User: How does a small helical binder grip a sheet where greasy side chains lie among polar and charged ones? The target is the chaperone NapD from Oryzomicrobium, and the binder has 63 residues.

Target: MNLASLVVRAQPAKMAVLRDALLAIPGTEIHAETEDGRMIVTLEDTPEQPVSAALTRVQQLEPVICVTLAYEHTEIEAASADASPLSAAAPASGATPESARKIQEA

Starting binder: SSKSLVEVAKELAEKLKEKLEKKGKKEKAEEMYKSAKKYLEKDEEKGLVYIAGMIFEVKLADS

In silico complex, binder last:
């Protein structure tokens, strides 16, 4: 089970909107909020959404100014075999630097 | 009259300390609680990070 604990800074005038948006994200709990736009939030894995996806959604919410990841727990089993040949296929294609494409277009 | 971030966070820290003590993590609870209180007065962001860490520990102990 993965777990993350966050301090979220947001626009104080939009705290109600932020609260509703956070409660819509599976595995998200709000533990405190302050009048100056701070919230303490936890994210847990759910069958519908992993913590990493939830964290991204929180960071993209319009009222959010920034997110501080205070603590995180990533449960990695000793046989992380799920990272077997999959990792060899995905990143290589996107990371190959064709010398002609890097910065020449900009 | 309205509660400040420091007042809210200190009340939460006290509850979290008690929860961690019930879960057998008294030493960690006391360390994190003391740090949270110290920093909430001087560096609110850091104080909130310790509060978030105490919540984190409570949830880990529940899993």
């Amino acid at each position: 089970m993965n777990l993350a604990s966050l301090v979220v800074r947001a626009q104080p005038a939009k705290m109600a909107v932020l609260r509703d948006a956070l409660l819509a994200i599976p595995g998200t709990e709000i533990h405190a909020e302050t009048e100056d736009g701070r919230m303490i939030v936890t994210l847990e894995d759910t069958p519908e959404q992993p913590v990493s996806a939830a964290l991204t959604r929180v960071q993209q919410l319009e009222p959010v100014i920034c997110v501080t990841l205070a603590y995180e727990h990533t449960e990695i089993e000793a046989a992380s075999a799920d990272a077997s040949p999959l990792s060899a296929a995905a990143p290589a294609s996107g990371a190959t630097p064709e010398s002609a494409r890097k910065i020449q277009e900009a | 009259s309205s509660k400040s971030l420091v007042e809210v966070a200190k009340e939460l820290a006290e509850k979290l300390k008690e929860k961690l003590e019930k879960k057998g993590k008294k030493e960690k609870a006391e360390e994190m609680y003391k740090s949270a209180k110290k920093y909430l007065e001087k560096d609110e962001e850091k104080g909130l990070v310790y509060i978030a860490g105490m919540i984190f520990e409570v949830k880990l102990a529940d899993s």

Expert: It has to cover the nonpolar patches without leaving buried polar groups unpaired. The starting binder lays its third helix across target strands bearing L3, V7, I40 and A70, while its first helix sits near target H31, T34 and R38. All structures and binding effects here are computed, not measured. Each round mutates the best design so far, the incumbent.

User: Does I51V do anything to binding at all?

Expert: Not really, it is predicted to be neutral, so the incumbent stays. Binder I51, in the third helix, rests on target I40, and valine still reaches it with one carbon fewer. Binder L48 loses touch with I40, at no apparent cost.

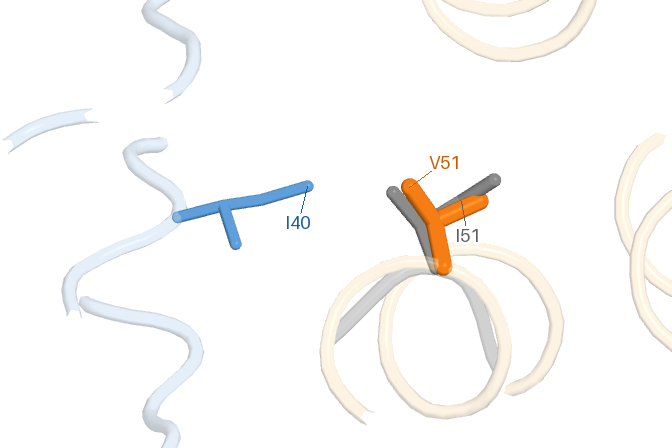
I51V beside target I40, with the old side chain gray, the new one orange and target residues blue. The close-ups each come from a single predicted structure, whose polar contacts are dashed; some don't hold up in repeat predictions, and the text doesn't count them.

User: If we make K3Y and I55Q, do we lose affinity?

Expert: Yes, predicted affinity falls sharply, and the pair is dropped. Binder K3 only grazes target E35, whereas I55, in the third helix, nestles against target H31, I40 and T42. The variant has no reliable pose. Burying a polar amide at 55 is a plausible cause, but this round cannot separate the mutations.

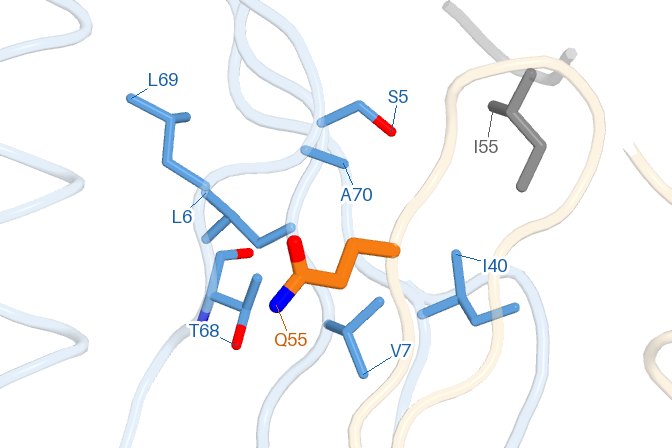
I55Q overlaid on the earlier pose, with target residues including S5, V7 and I40.

User: Is I55H better, worse or the same as the incumbent?

Expert: Worse, by prediction, and it is not kept. Again no dependable pose emerges, and here position 55 alone is responsible. A flat, polar ring probably cannot replace isoleucine's branched hydrocarbon against target I40 and its neighbors.

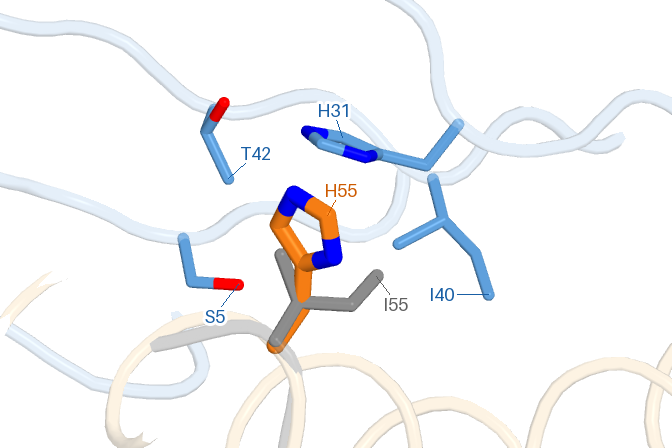
I55H overlaid on the earlier pose, among target S5, H31, I40 and T42.

User: Tell me whether V49I affects binding.

Expert: It doesn't appear to in the predictions, so valine stays. Binder V49, in the third helix, touches target A70, and isoleucine extends to T68 as well. There seems to be room for the extra carbon but little reward.

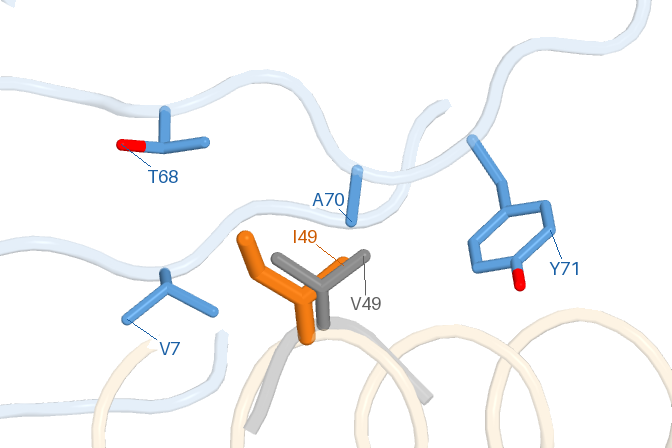
V49I near target V7, T68, A70 and Y71.

User: Explain briefly how S4N with L60V changes binding.

Expert: The pair leaves predicted binding as is and is not adopted. Binder S4, in the opening loop, skims target E35, while asparagine finds no regular partner. Binder L60, late in the third helix, lies against target L3 and H73, while valine only brushes L3. These contacts look dispensable.

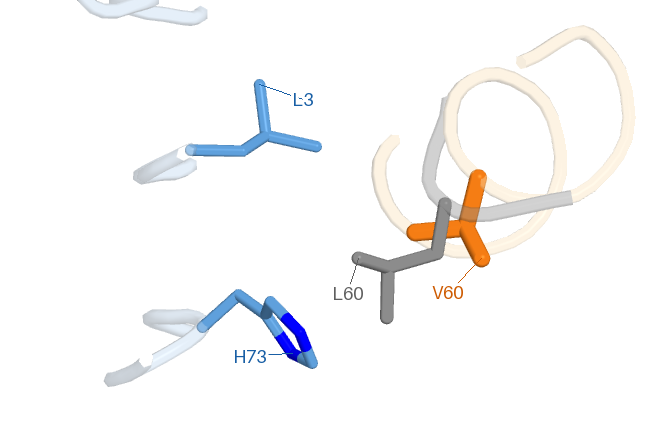
L60V beside target L3 and H73.

User: Would M32L be worth keeping?

Expert: Not especially; computed binding barely changes, so methionine stays. Binder M32, in the second helix, just reaches target Y71, and leucine makes no lasting contact. The position seems too peripheral to matter.

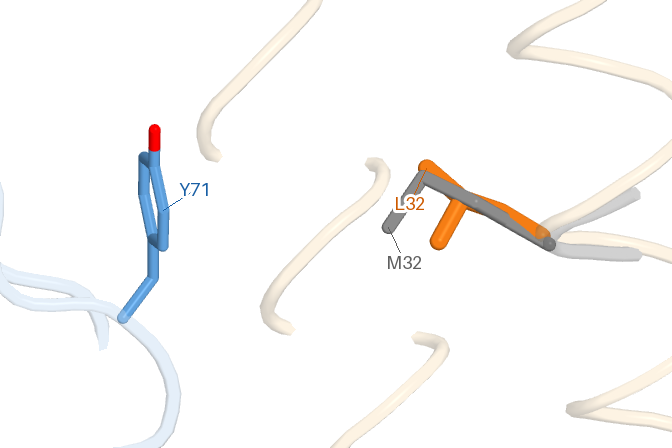
M32L near target Y71.

User: Do L48E and I55F together do anything to binding?

Expert: Yes, they are predicted to weaken it greatly and are discarded. Binder L48, in the third helix, covers target V7, R38 and I40, and the variant has no credible pose. Glutamate might pair with R38, but it would bring charge against two hydrocarbon side chains. Phenylalanine is greasy but may be the wrong shape for the isoleucine's place. Either could be responsible.

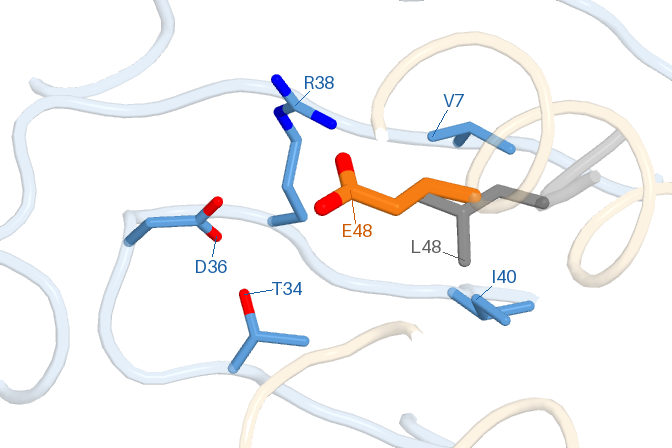
L48E overlaid on the earlier pose, near target V7, D36, R38 and I40.

User: If we make K3L and M32K, do we lose affinity?

Expert: No, predicted affinity holds, and the incumbent stands. Leucine at binder position 3 brushes target T34 and E35, hardly more than lysine does. Lysine at 32 gives up the faint touch on target Y71. Charge probably matters little at such marginal positions.

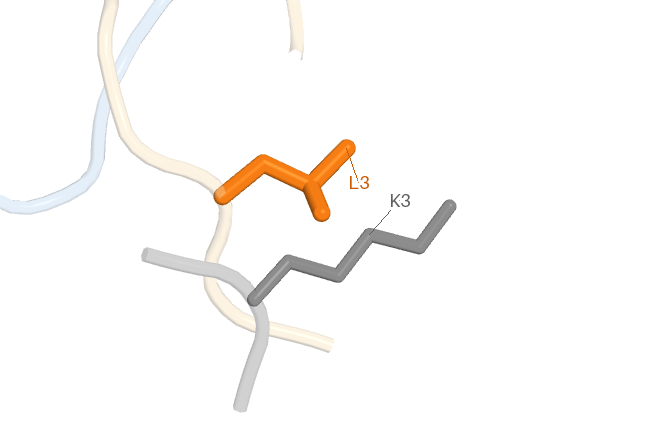
K3L, with no target residue close enough to be drawn.

User: Is L12M better, worse or the same?

Expert: The same, as modelled, so leucine stays. Binder L12, in the first helix, leans on target H31, and the longer methionine adds A32. Meanwhile binder L48 loses target I40 and binder L60 loses target L3, so the changes may cancel.

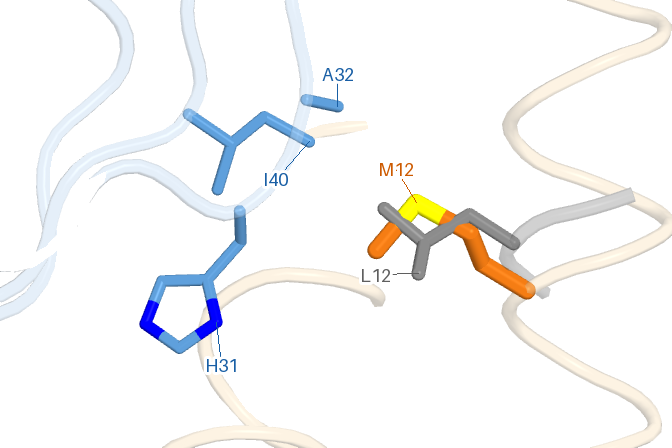
L12M with target H31, A32 and I40.

User: Tell me whether M32S with I55Q affects binding.

Expert: It seems to: predicted binding weakens drastically, and neither is kept. With no trustworthy pose, there are no new contacts to read. Binder position 32 has tolerated other substitutions, while every replacement of I55 so far accompanies a loss. That points to its packing on target H31, I40 and T42, although serine is untested alone.

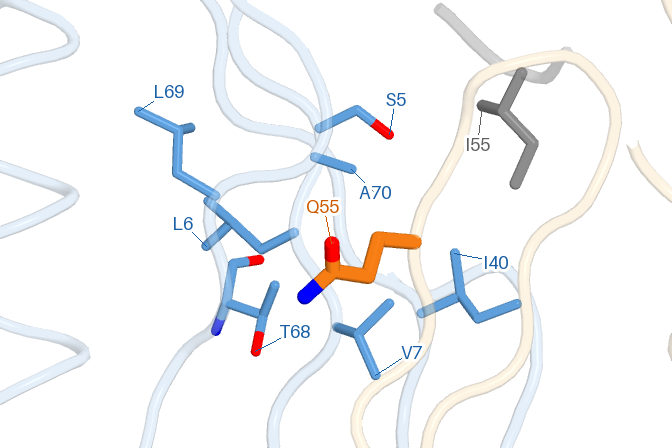
I55Q overlaid on the earlier pose, near target S5, V7, I40 and A70.

User: Explain how S2L with G47A changes binding.

Expert: The pair boosts predicted binding and becomes the incumbent. In the opening loop, binder S2 hydrogen-bonds to target E35, whereas leucine lies along target E33, T34 and E35. Binder K3 gains a backbone-to-backbone hydrogen bond with E35, and binder V8 takes over from L5 against T34, though binder L48 loses target I40. Neither glycine nor alanine at 47 steadily touches the target, but alanine may stabilize the third helix. The credit cannot be divided.

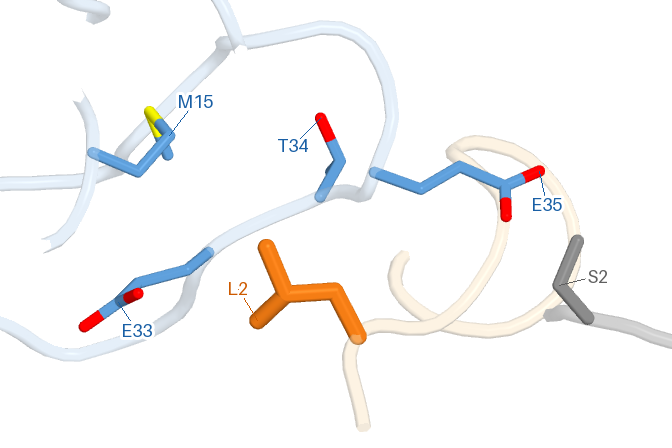
S2L near target E33, T34 and E35, with the old binder overlaid on the new pose.

User: Would A52Q with L60T be worth keeping?

Expert: No, predicted binding declines, so the incumbent stays. Binder A52, midway along the third helix, hydrogen-bonds through its backbone to target S5. Glutamine instead bonds to the backbone of target L6 and presses on S5 and I40. Threonine at 60 lets go of target L3 and H73. The first helix gains contacts, but binder I51 and I55 lose target I40, and binder F56 loses S5. Glutamine may be wedging the helix away, though threonine could contribute.

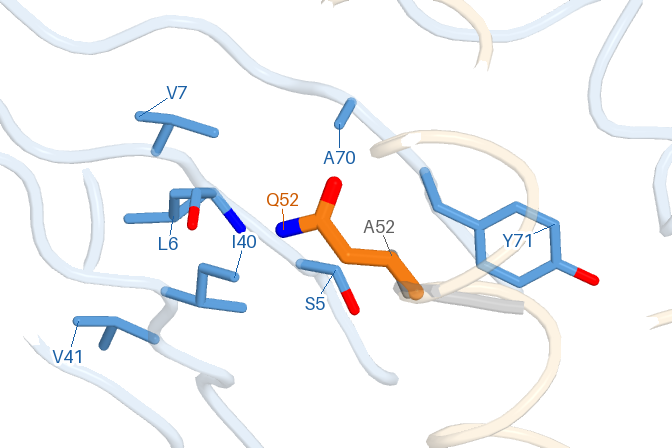
A52Q near target S5, L6 and I40, with the old binder overlaid on the new pose.

User: Does F56G do anything to binding at all?

Expert: Yes, it is predicted to strengthen it, and it joins the incumbent. Binder F56, in the third helix, spreads over target L3, S5, Y71, E72 and H73, while glycine scarcely reaches L3, S5 and Y71. Binder L60 also loses target L3. However, binder E57 now packs against and hydrogen-bonds to Y71, and binder E45 settles onto target R38. The ring may have obstructed a better fit, so extensive contact need not be favorable contact.

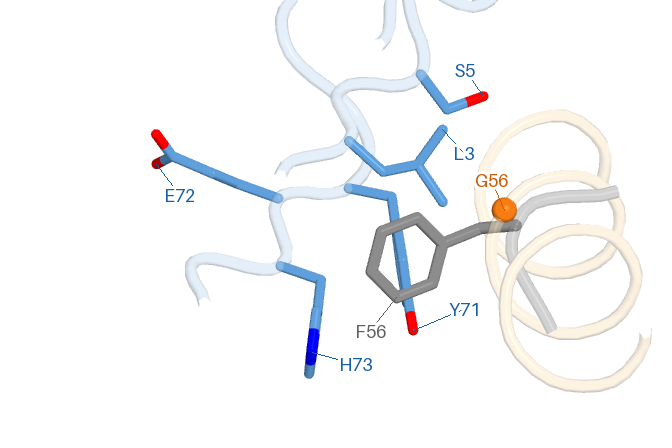
F56G facing target L3, S5, Y71, E72 and H73.

User: If we make L60V on this incumbent, do we lose affinity?

Expert: No, computed affinity is kept, but without a gain leucine stays. Binder L60 rests on target H73, and valine touches M1, Y71 and H73, while binder E45 loses its packing on target R38. Either hydrocarbon seems to serve.

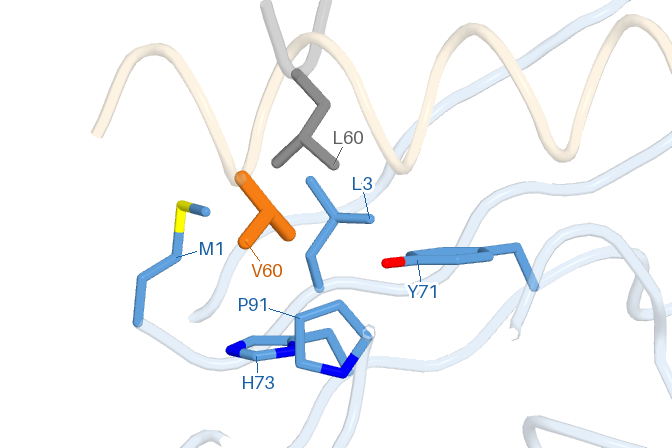
L60V near target M1, L3, Y71 and H73.

User: Is K3Y with L5K better, worse or the same?

Expert: The same, according to the prediction, and the incumbent holds. Binder L5, in the first helix, lies against target R38. Lysine there forms a salt bridge with target D36 but also brings positive charge near R38. Tyrosine at 3 loses the backbone bond to target E35, and binder L2 and V8 slip off target T34. The new attraction may merely offset these costs.

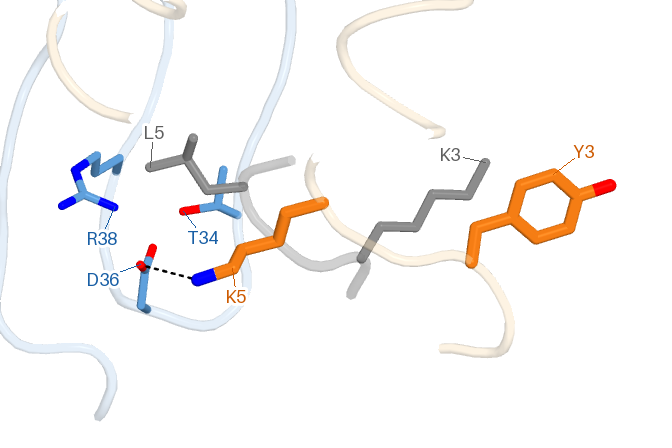
L5K and K3Y with target T34, D36 and R38.

User: Tell me whether A52P affects binding.

Expert: It seems to: modelled binding weakens severely, and alanine stays. No convincing pose remains. Proline lacks a backbone NH and tends to kink helices, so it probably distorts the very stretch where binder A52 hydrogen-bonds to target S5.

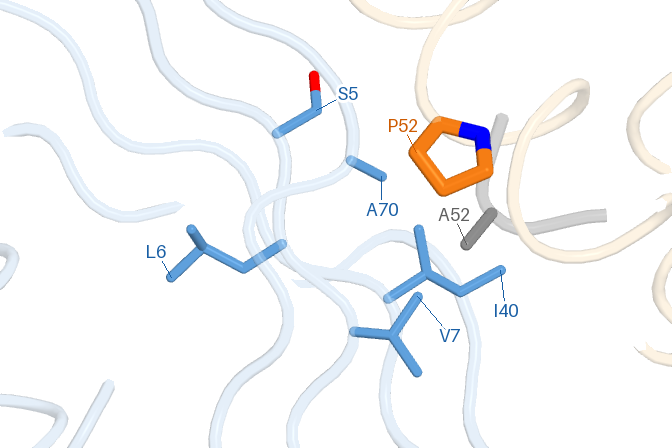
A52P overlaid on the earlier pose, near target S5, V7 and I40.

User: Explain how E45D changes binding.

Expert: It leaves predicted binding as is and is not carried forward. Binder E45, early in the third helix, both packs against target R38 and forms a salt bridge with it. The shorter aspartate keeps only the bridge, suggesting that charge matters more than length.

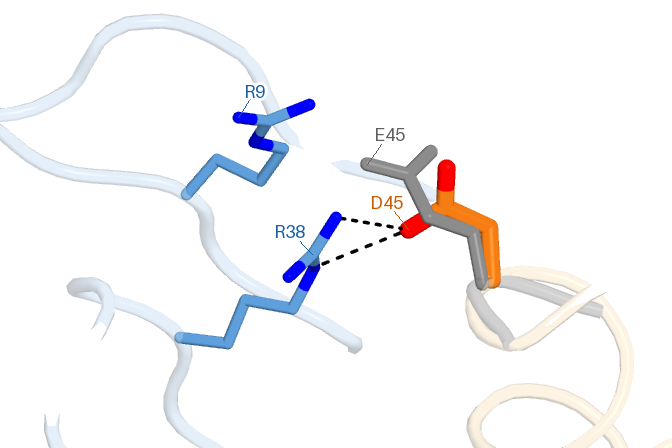
E45D near target R9 and R38.

User: Would L5A with S63N be worth keeping?

Expert: Yes, predicted binding improves greatly, making this the incumbent. Alanine at binder position 5 gives up leucine's packing on target R38 and only skims T34, D36 and R38. Binder E44 gains a salt bridge to R38, perhaps because room has opened, though it also nears the like-charged target D36. At the binder's C-terminus, asparagine keeps serine's contact with target M1 and adds a hydrogen bond to target E44. Binder L12 gains target A32, while binder E45, L48 and I51 lose packing on target R38, V7 and I40, respectively. Neither mutation is tested alone.

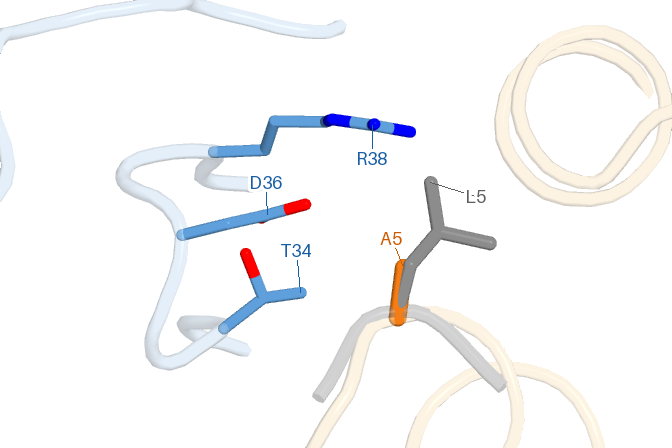
L5A near target T34, D36 and R38, with the old binder overlaid on the new pose.

User: Which design is best overall?

Expert: The one carrying S2L, L5A, G47A, F56G and S63N. It has a confidently modelled interface and is predicted to bind far better than the starting binder.

Its sequence: SLKSAVEVAKELAEKLKEKLEKKGKKEKAEEMYKSAKKYLEKDEEKALVYIAGMIGEVKLADN

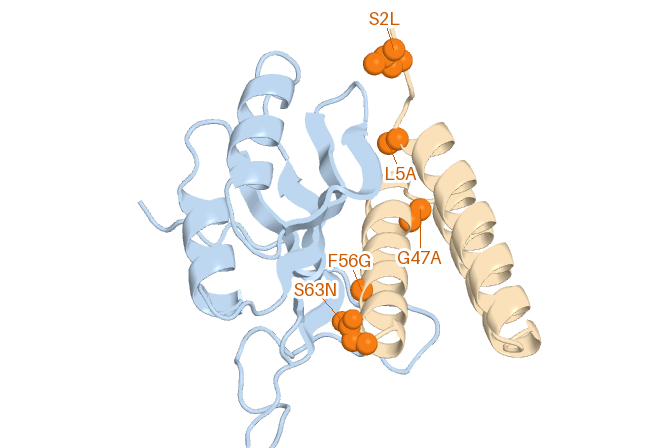
The whole final complex, with the target pale blue, the binder pale orange and side chains that differ from the start as orange spheres.

User: What does this target want from a binder?

Expert: The predictions favor an unbroken third helix with compact nonpolar side chains toward the sheet: binder I55 against target H31, L48 against R38, V49 against T68 and A70, and a small A52 over S5 and I40. At 56 they prefer glycine to phenylalanine, with binder E57 and L60 meeting target Y71.

Around that center they favor polar partners: binder acids at 44 and 45 for target R38, binder K59 for target E29 and T42, binder N63 for target E44, and the backbone of binder K3 for target E35. The first helix adds V8 and L12 against target T34 and A32. Alanine at binder position 5 is supported only together with N63, and leucine at 2 only together with A47.

They argue against histidine at binder position 55 and proline at 52. On evidence from paired mutations, they also discourage glutamine or phenylalanine at 55, glutamate at 48 and glutamine at 52.